# Side-chain changes in a minibinder for a GCN5-related N-acetyltransferase

The surface this binder covers is a patch of beta strands and neighbouring loops on the GCN5-related N-acetyltransferase of Desulfocurvibacter africanus. Nonpolar side chains lie there among charged ones, many of them arginines and lysines. All complexes described here are computer models, and the binding outcomes are predictions drawn from them, not measurements.

Target sequence: MSAKVACVSTGFSHPHAKALSEPSDSLAARHDLPVDSSASRCLIRSARPEDAEALQAVHTAAVSAVPAHIYPPEILNAWRDSISSLRMSSYMADPGLLFLVARHNGAAVGFGCLEGRLIRAVYVHPGHCRQGFGQALLQALEKTARKNGFKCVFLRASLNAAPFYVRNGYTDLGPGEFDLCADLSMPCRRMAKAV

Starting binder, 91 residues: GFKMAMLALIEKQSGITAEELRNQRKLLIAHMKEVGKRVKSGGNKEKAEKEMDKAKDLMKALKAFAADPKSRKLLNDFKDAMVDLIIQMSQ

Predicted starting complex, target first:
Amino acid sequence: MSAKVACVSTGFSHPHAKALSEPSDSLAARHDLPVDSSASRCLIRSARPEDAEALQAVHTAAVSAVPAHIYPPEILNAWRDSISSLRMSSYMADPGLLFLVARHNGAAVGFGCLEGRLIRAVYVHPGHCRQGFGQALLQALEKTARKNGFKCVFLRASLNAAPFYVRNGYTDLGPGEFDLCADLSMPCRRMAKAV
Amino acid sequence: GFKMAMLALIEKQSGITAEELRNQRKLLIAHMKEVGKRVKSGGNKEKAEKEMDKAKDLMKALKAFAADPKSRKLLNDFKDAMVDLIIQMSQ
């Protein structure tokens, strides 16, 4: 069974779902610096089995932060429960999958997953959004796909994450669905980018 | 339609069957005929010419993969060509 993974970025879609109703002043009203990423380097590395619980926690937190109006509770609940640390560990053992973790100040703050040309996951913990971690993960996955001989990448973005991918040069190819369980599918956007 | 058929093949985790390739070839030929009409009519001719170029690349990749369907490289080239055409169609 191929894993079904929706690509989710929490850096923009969760904290800024409300930003569409607010003037751009809310961006200008930020303090001197956001959390200063220049002083705290993001480390991207291959995930290890000991990361599994931390990555499950990132996934659970990211899905729990998705605004309630984007998906019905039935979908959000199924999505939140769609991955366990055991399943996470089995993905890390699959030689067809590249699993990356983003670390910041000794903690796992995001992860990404690539299968060939298919970006299967980009998740960032909601407490660490807007610090470039999602973009860093995405760029690492894209670079790996190109290094492996693919000229493009493809993904199915959750509706809350689609704007993140547009900002990162992805073309929206139209609607899709991601199967969460036998009788429940999650609406998504099929997206692609030349690399 | 043609776009949805390509998306289904791009998303396939397993191999692509000979029947699926025959169907995709038929759809691609029909699409190229439609694009050829747009090139001749002059309306948005530059976009139509770029789309035709991508469709020709896809036909070449499809034929190469059909001739050697166990080749992972040729499968990947075929999928790359489909994605590239879909991106052009979305412009």
């Amino acid at each position: 069974m191929s894993a079904k993974v929706a690509c989710v970025s929490t850096g923009f879609s969760h904290p800024h779902a409300k930003a569409l109703s607010e003037p751009s002043d809310s961006l200008a009203a930020r303090h001197d610096l956001p959390v200063d990423s220049s002083a705290s380097r993001c480390l991207i590395r291959s995930a290890r089995p000991e990361d599994a619980e931390a990555l499950q926690a990132v996934h659970t937190a990211a899905v729990s932060a998705v605004p309630a109006h984007i998906y019905p509770p039935e979908i959000l609940n199924a999505w939140r429960d769609s991955i366990s640390s055991l399943r996470m560990s089995s993905y890390m053992a699959d030689p067809g999958l590249l699993f990356l973790v983003a670390r910041h100040n000794g903690a796992a703050v995001g992860f990404g997953c690539l299968e060939g040309r298919l970006i299967r996951a980009v998740y960032v913990h909601p407490g660490h959004c807007r610090q470039g971690f999602g973009q860093a993960l995405l760029q690492a996955l894209e670079k790996t796909a190109r290094k492996n001989g693919f000229k493009c990448v493809f993904l199915r973005a959750s509706l809350n994450a689609a704007p993140f991918y547009v900002r990162n040069g992805y073309t929206d190819l139209g609607p899709g669905e991601f199967d969460l369980c036998a009788d429940l599918s999650m609406p998504c956007r099929r997206m692609a980018k030349a690399v | 339609g043609f776009k949805m058929a390509m998306l289904a093949l791009i998303e396939k985790q397993s191999g692509i069957t000979a029947e699926e390739l025959r169907n995709q070839r038929k759809l691609l030929i029909a699409h190229m005929k439609e694009v050829g009409k747009r090139v001749k009519s002059g309306g948005n001719k530059e976009k139509a010419e770029k789309e035709m170029d991508k469709a020709k690349d896809l036909m070449k990749a499809l034929k190469a993969f059909a001739a050697d369907p166990k080749s992972r490289k040729l499968l990947n080239d075929f999928k790359d060509a489909m994605v590239d055409l879909i991106i052009q169609m979305s412009q």

From the binder's first helix, Leu7, Ile10 and Glu11 rest against target Phe154, Glu11 forms a salt bridge with target Arg190, and Lys3 reaches target Leu173. From its fourth helix, Asn76 and Asp80 meet target Arg117 and the stretch from Phe150 to Cys152, while Val83, Ile86 and Ile87 lie on the strands.

Every change is made in the binder. Each mutant is compared with its parent, the best design up to that point.

## Glutamine in place of Met4, aspartate in place of Glu11

What happens when position 4 turns polar and the acid at 11 is shortened?

The mutant is predicted to bind more weakly. Met4 only grazes target Arg190, and glutamine finds no lasting partner. Asp11 keeps the contact with target Phe154 and forms salt bridges with target Arg156 and Arg190, but no longer lies snugly against Arg190. That lost packing may outweigh the added bridge, though either change could be responsible. The starting design remains the parent.

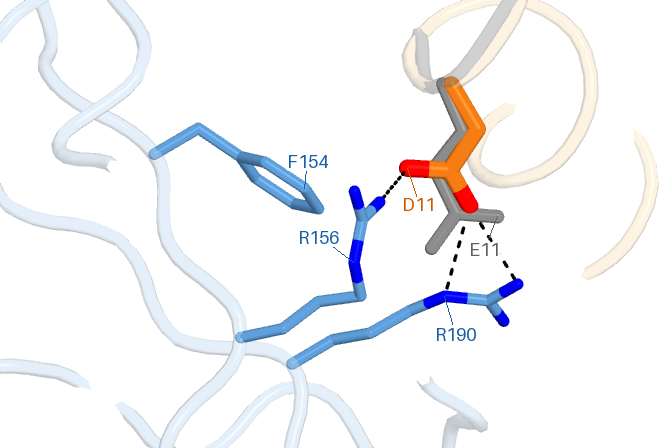
Aspartate in place of Glu11 beside target Phe154, Arg156 and Arg190, with the old side chain gray, the new one orange and target residues blue. Throughout, dashed lines are the polar contacts of just the one model drawn; the discussion ignores those that don't recur across predictions.

## Alanine in place of Asp80, threonine in place of Ile87

How does the fourth helix fare with these smaller side chains?

Predicted binding is far weaker, and neither change is kept. In the parent, Asp80 pairs with target Arg117 and hydrogen-bonds to the backbone of target Lys151 and Cys152, while Ile87 covers target Ala192 and Lys193. Alanine cannot make those polar bonds, and threonine offers less nonpolar surface. The mutant has no reliable modelled position, so these losses are inferred.

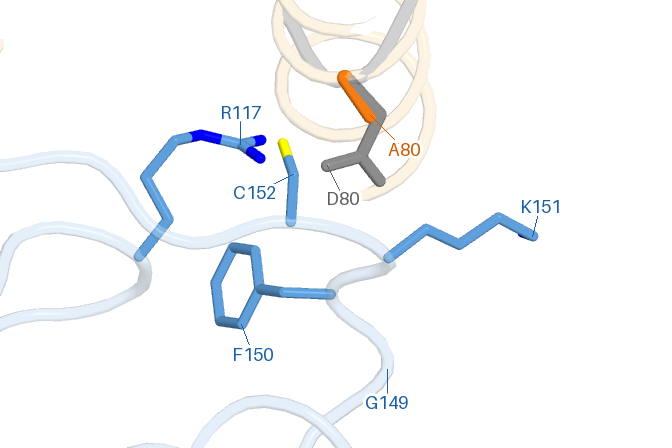
Alanine in place of Asp80, overlaid on the parent's pose near target Arg117, Lys151 and Cys152.

## Methionine in place of Asp80

What does a long, uncharged side chain at 80 do on its own?

This mutant is predicted to bind far more weakly and is set aside. No trustworthy arrangement of the complex emerges, but the single change shows that position 80 matters. Methionine's bulk probably cannot substitute for a carboxylate that engages both target Arg117 and the nearby backbone.

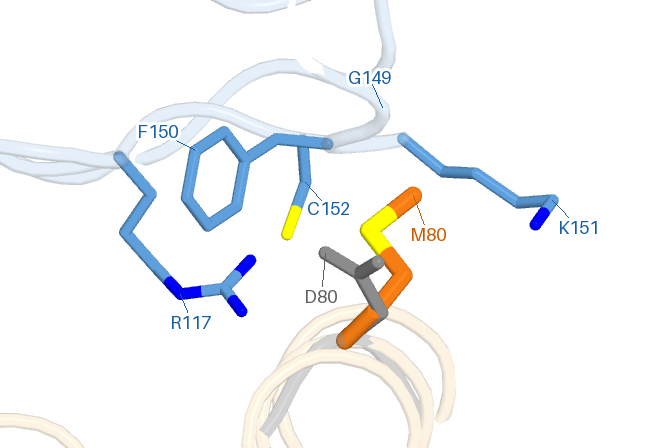
Methionine in place of Asp80, overlaid on the parent's pose near target Arg117 and Gly149 to Cys152.

## Methionine in place of Leu7, glutamate in place of Val83

What follows from a flexible chain at 7 and an acid at 83?

Much weaker binding is predicted, so the parent stays. Leu7 normally sits against target Phe154 and Arg190, and Val83 against target Cys152. Burying a charge at the valine's site could be costly, and methionine may fit less well than leucine. With the mutant's placement uncertain, neither explanation can be singled out.

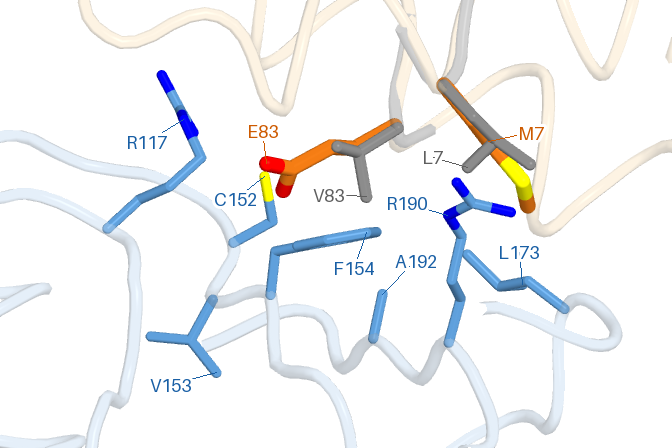
Methionine in place of Leu7 and glutamate in place of Val83, overlaid on the parent's pose near target Cys152, Phe154 and Arg190.

## Tryptophan in place of Leu7, isoleucine in place of Gln13

How does the binder respond to a large ring at 7 and a nonpolar loop residue at 13?

It is predicted to bind far more weakly, and both changes are dropped. Tryptophan may be too large for leucine's space beside target Phe154. Isoleucine also removes a polar group that skims target Glu115, Leu118 and Arg120. Both ideas rest on the parent's contacts, since the mutant cannot be placed with confidence.

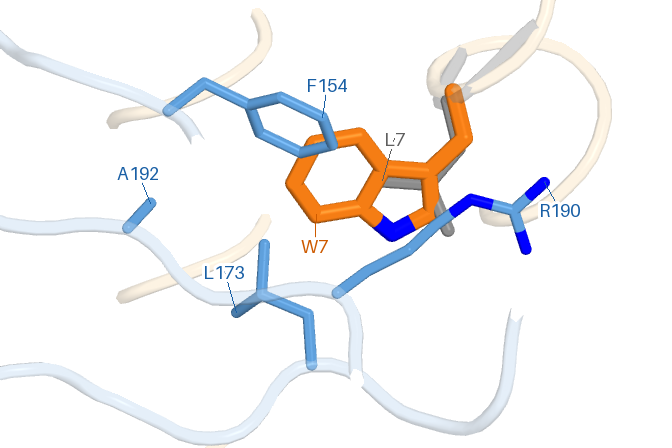
Tryptophan in place of Leu7, overlaid on the parent's pose near target Phe154, Leu173 and Arg190.

## Glutamine in place of both Met4 and Asp80

What is the effect of a neutral amide at each site?

The prediction is for much weaker binding, which leaves the parent unchanged. The mutant's contacts are unresolved. Glutamine can hydrogen-bond, but it is longer than aspartate and has no charge to offer target Arg117. That seems likelier to matter than Met4's faint contact with target Arg190, although the two changes are not separated here.

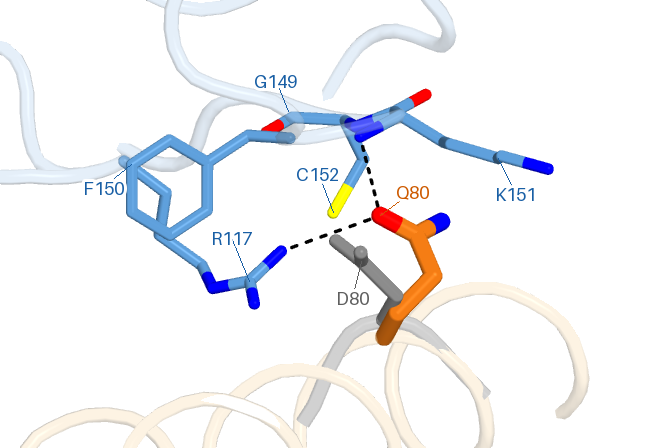
Glutamine in place of Asp80, with target Arg117, Lys151 and Cys152.

## Lysine in place of Ile10, glutamate in place of Ser90

What comes of adding a charge to each contacting helix?

The mutant is predicted to bind far more weakly and is not carried forward. It settles into no dependable pose. In the parent, Ile10 leans on target Phe154, whereas Ser90 merely brushes target Thr171 to Leu173. Losing branched, nonpolar packing against the ring is a plausible cause, and an acid near target Asp172 could add to it.

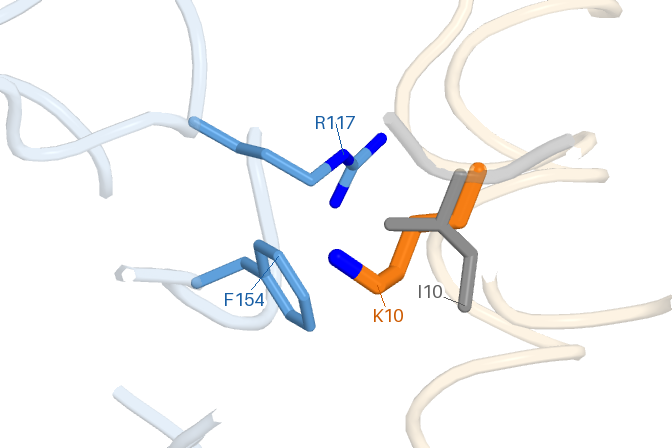
Lysine in place of Ile10, overlaid on the parent's pose near target Arg117 and Phe154.

## Asparagine in place of Lys3, glutamate in place of Asp80

What if position 3 is shortened while the acid at 80 is lengthened?

Binding is predicted to be far weaker, and the parent is retained. Asparagine may fall short of the target Leu173 backbone, to which Lys3 hydrogen-bonds. Glutamate keeps the charge at 80, but its extra carbon may misalign the carboxylate with target Arg117 and the nearby backbone. No reliable complex is available to check either inference.

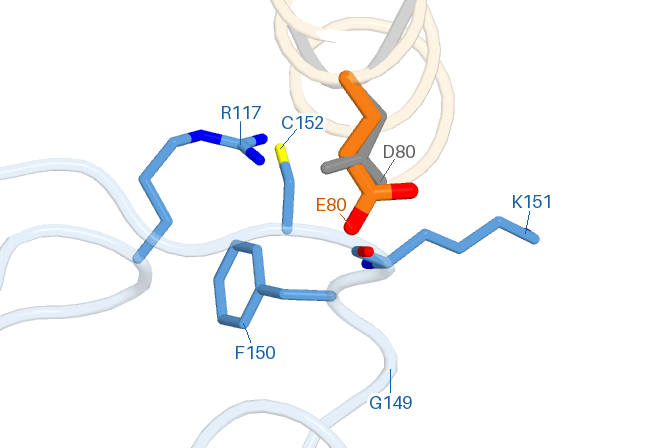
Glutamate in place of Asp80, overlaid on the parent's pose near target Arg117, Lys151 and Cys152.

## Glutamate in place of Gln13

What does a negative charge do in this loop?

The mutant is predicted to bind about as tightly as the parent, which stays. Glutamine's glancing contacts give way to a salt bridge with target Arg120. The benefit may be offset by the nearby acid of target Glu115, or by the cost of shedding water.

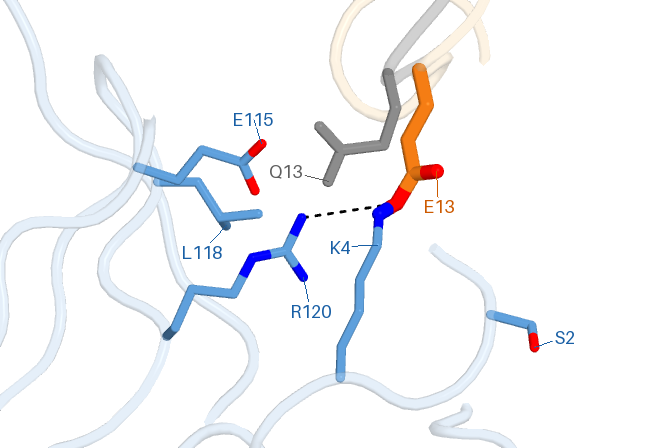
Glutamate in place of Gln13, with target Glu115, Leu118 and Arg120.

## Aspartate in place of Ile87

How does a small acid fare near the end of the fourth helix?

Far weaker binding is predicted, and the change is discarded. Ile87 lies against target Ala192 and Lys193. Although the mutant's own contacts are uncertain, this site appears to need nonpolar bulk more than a charge to complement the lysine.

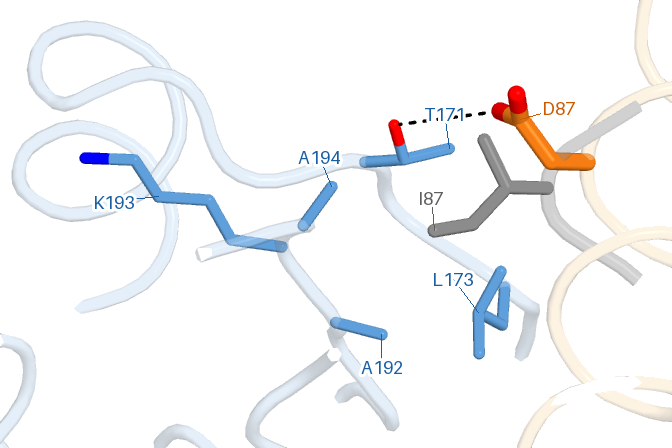
Aspartate in place of Ile87, with target Thr171, Ala192 and Lys193.

## Arginine in place of Gln13, leucine in place of Ile86

What results from a positive charge in the loop and different branching at 86?

This mutant is predicted to bind far more tightly and becomes the parent. Arg13 forms a salt bridge with target Glu115, which glutamine hardly reaches. Leu86 rests on target Leu173, as isoleucine does. The new charge pair is the more visible explanation, but a better leucine fit may contribute, and neither change is tested alone.

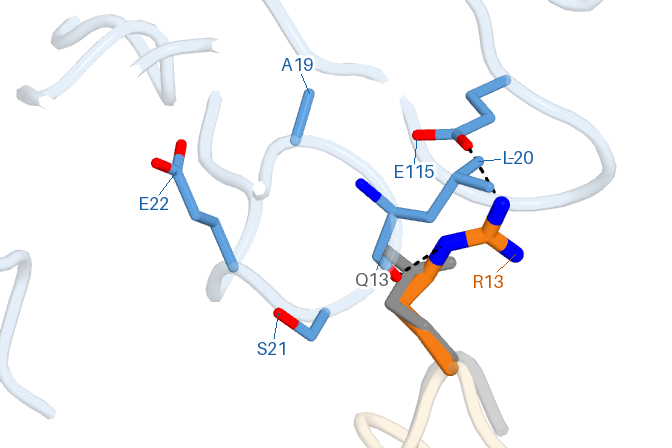
Arginine in place of Gln13, with target Ala19 to Glu22 and Glu115.

## Tyrosine in place of both Glu11 and Asp80

What happens when aromatic rings replace these acids?

Predicted binding is much weaker, so neither is kept. In the current parent, Glu11 pairs with target Arg156 and Arg190, and Asp80 with target Arg117. Tyrosine cannot form those salt bridges and may crowd both sites, though the mutant is too poorly positioned in the model to confirm this.

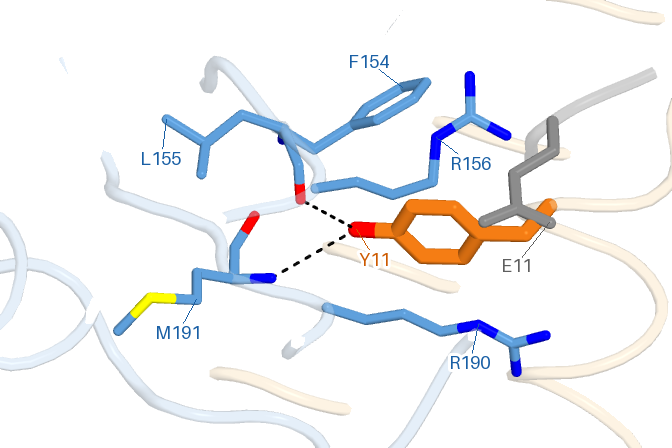
Tyrosine in place of Glu11, with target Phe154, Arg156 and Arg190.

## Glutamate in place of Arg13, leucine in place of Asp80

How do a reversed loop charge and a nonpolar residue at 80 combine?

The mutant is predicted to bind far more weakly, and the parent stands. Glu13 pairs with target Arg120 but sits near the like charge of target Glu115, arginine's former partner. Leu80 still touches target Lys151 without aspartate's polar bonds.

Elsewhere, binder Ile87 loses its packing on target Ala192 and Lys193. Binder Asp77 gains a salt bridge with target Lys151, but binder Lys73 brings a positive charge near that same lysine. The damage seems to extend beyond the changed sites.

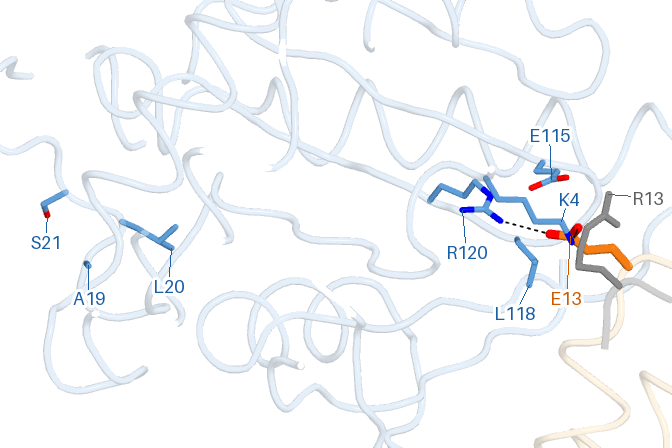
Glutamate in place of Arg13, with target Glu115, Leu118 and Arg120.

## Proline in place of Gly15

What does a more rigid residue do in the loop?

Tighter binding is predicted, and proline joins the parent. Neither residue has a persistent target contact, so contacts do not explain the gain. Proline may hold the loop in a shape suited to binding.

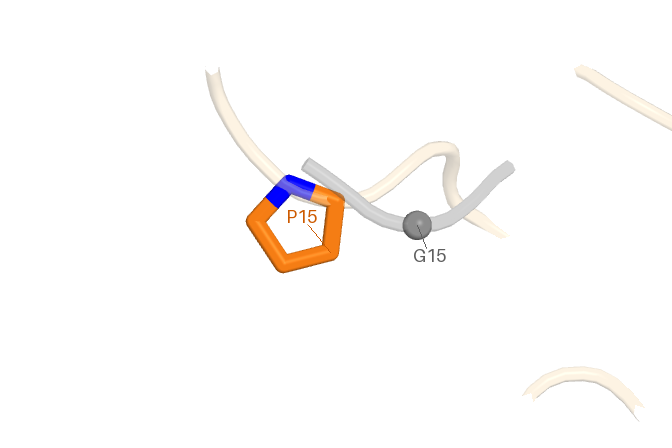
Proline in place of Gly15, with no target residue close enough to be drawn.

## Glutamate in place of Lys79, leucine in place of Asp84

What follows when one charge on the fourth helix is reversed and another removed?

The mutant is predicted to bind more tightly, and both changes carry forward. Lys79 lies against the likewise positive target Arg117, whereas Glu79 forms salt bridges with it and target Lys18. Asp84 has no stable partner, while Leu84 nestles against target Cys152 and Ala194.

Binder Leu9 also gains a backbone hydrogen bond to target Lys18, and binder Arg13 and Pro15 engage target Ala19, although binder Lys3 loses its packing on target Leu173. Better charge matching and wider nonpolar cover may both help.

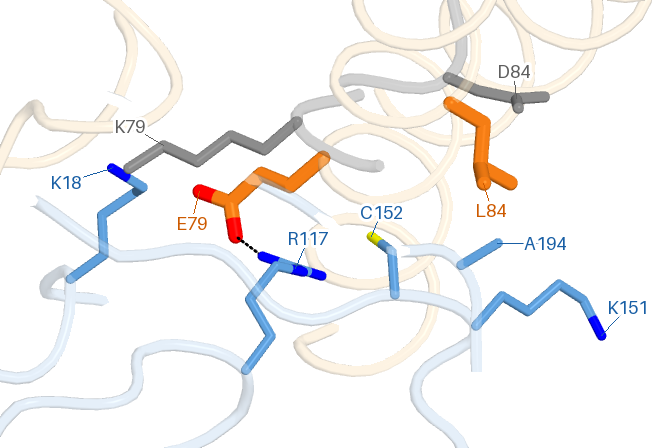
Glutamate in place of Lys79 and leucine in place of Asp84, with target Lys18, Arg117, Cys152 and Ala194.

## Aspartate in place of Asn76, leucine in place of Asp80

What if the acid sits one helical turn earlier, with leucine at 80?

Far weaker binding is predicted, and neither change is adopted. Asp76 still touches target Phe150, but its backbone no longer hydrogen-bonds to target Arg117. Leu80 retains only the packing against target Lys151. The binder shifts, gaining some contacts elsewhere while its Leu9, Arg13 and Pro15 lose their links to target Lys18 and Ala19. An acid at 76 apparently cannot stand in for Asp80.

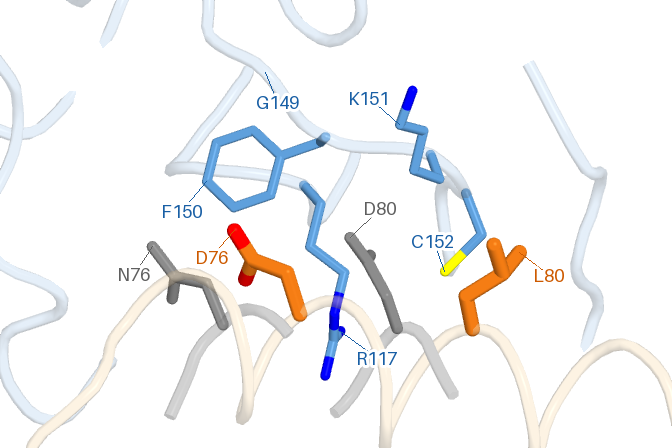
Aspartate in place of Asn76 and leucine in place of Asp80, with target Arg117, Phe150 and Lys151.

## What does this target want from a binder?

The best design carries Arg13, Pro15, Glu79, Leu84 and Leu86. It is predicted to bind far more tightly than the start, with a confidently modelled interface.

Its sequence: GFKMAMLALIEKRSPITAEELRNQRKLLIAHMKEVGKRVKSGGNKEKAEKEMDKAKDLMKALKAFAADPKSRKLLNDFEDAMVLLLIQMSQ

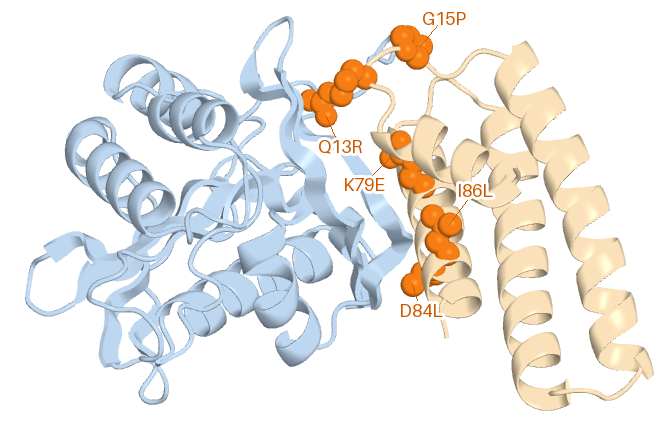
The whole final complex, with the target pale blue, the binder pale orange and side chains that differ from the start as orange spheres.

The predictions most clearly favor aspartate at binder position 80, facing target Arg117 and the Lys151 backbone, and a nonpolar side chain such as isoleucine at 87. Every mutant that replaces Asp80 is predicted to bind far more weakly. Paired changes also support keeping binder Leu7, Ile10 and Glu11 around target Phe154, and binder Val83 against target Cys152.

Around that core, the predictions favor proline at 15 and two pairs whose members are not tested separately: arginine at 13 with leucine at 86, and glutamate at 79 with leucine at 84. Each pair supplies a complementary charge and a nonpolar contact with the target's strands. The predictions disfavor an acid at 87 and, less certainly, charges at 10 or 83 and bulky rings at 7 or 11. An added salt bridge alone, as with glutamate at 13, does not ensure tighter predicted binding.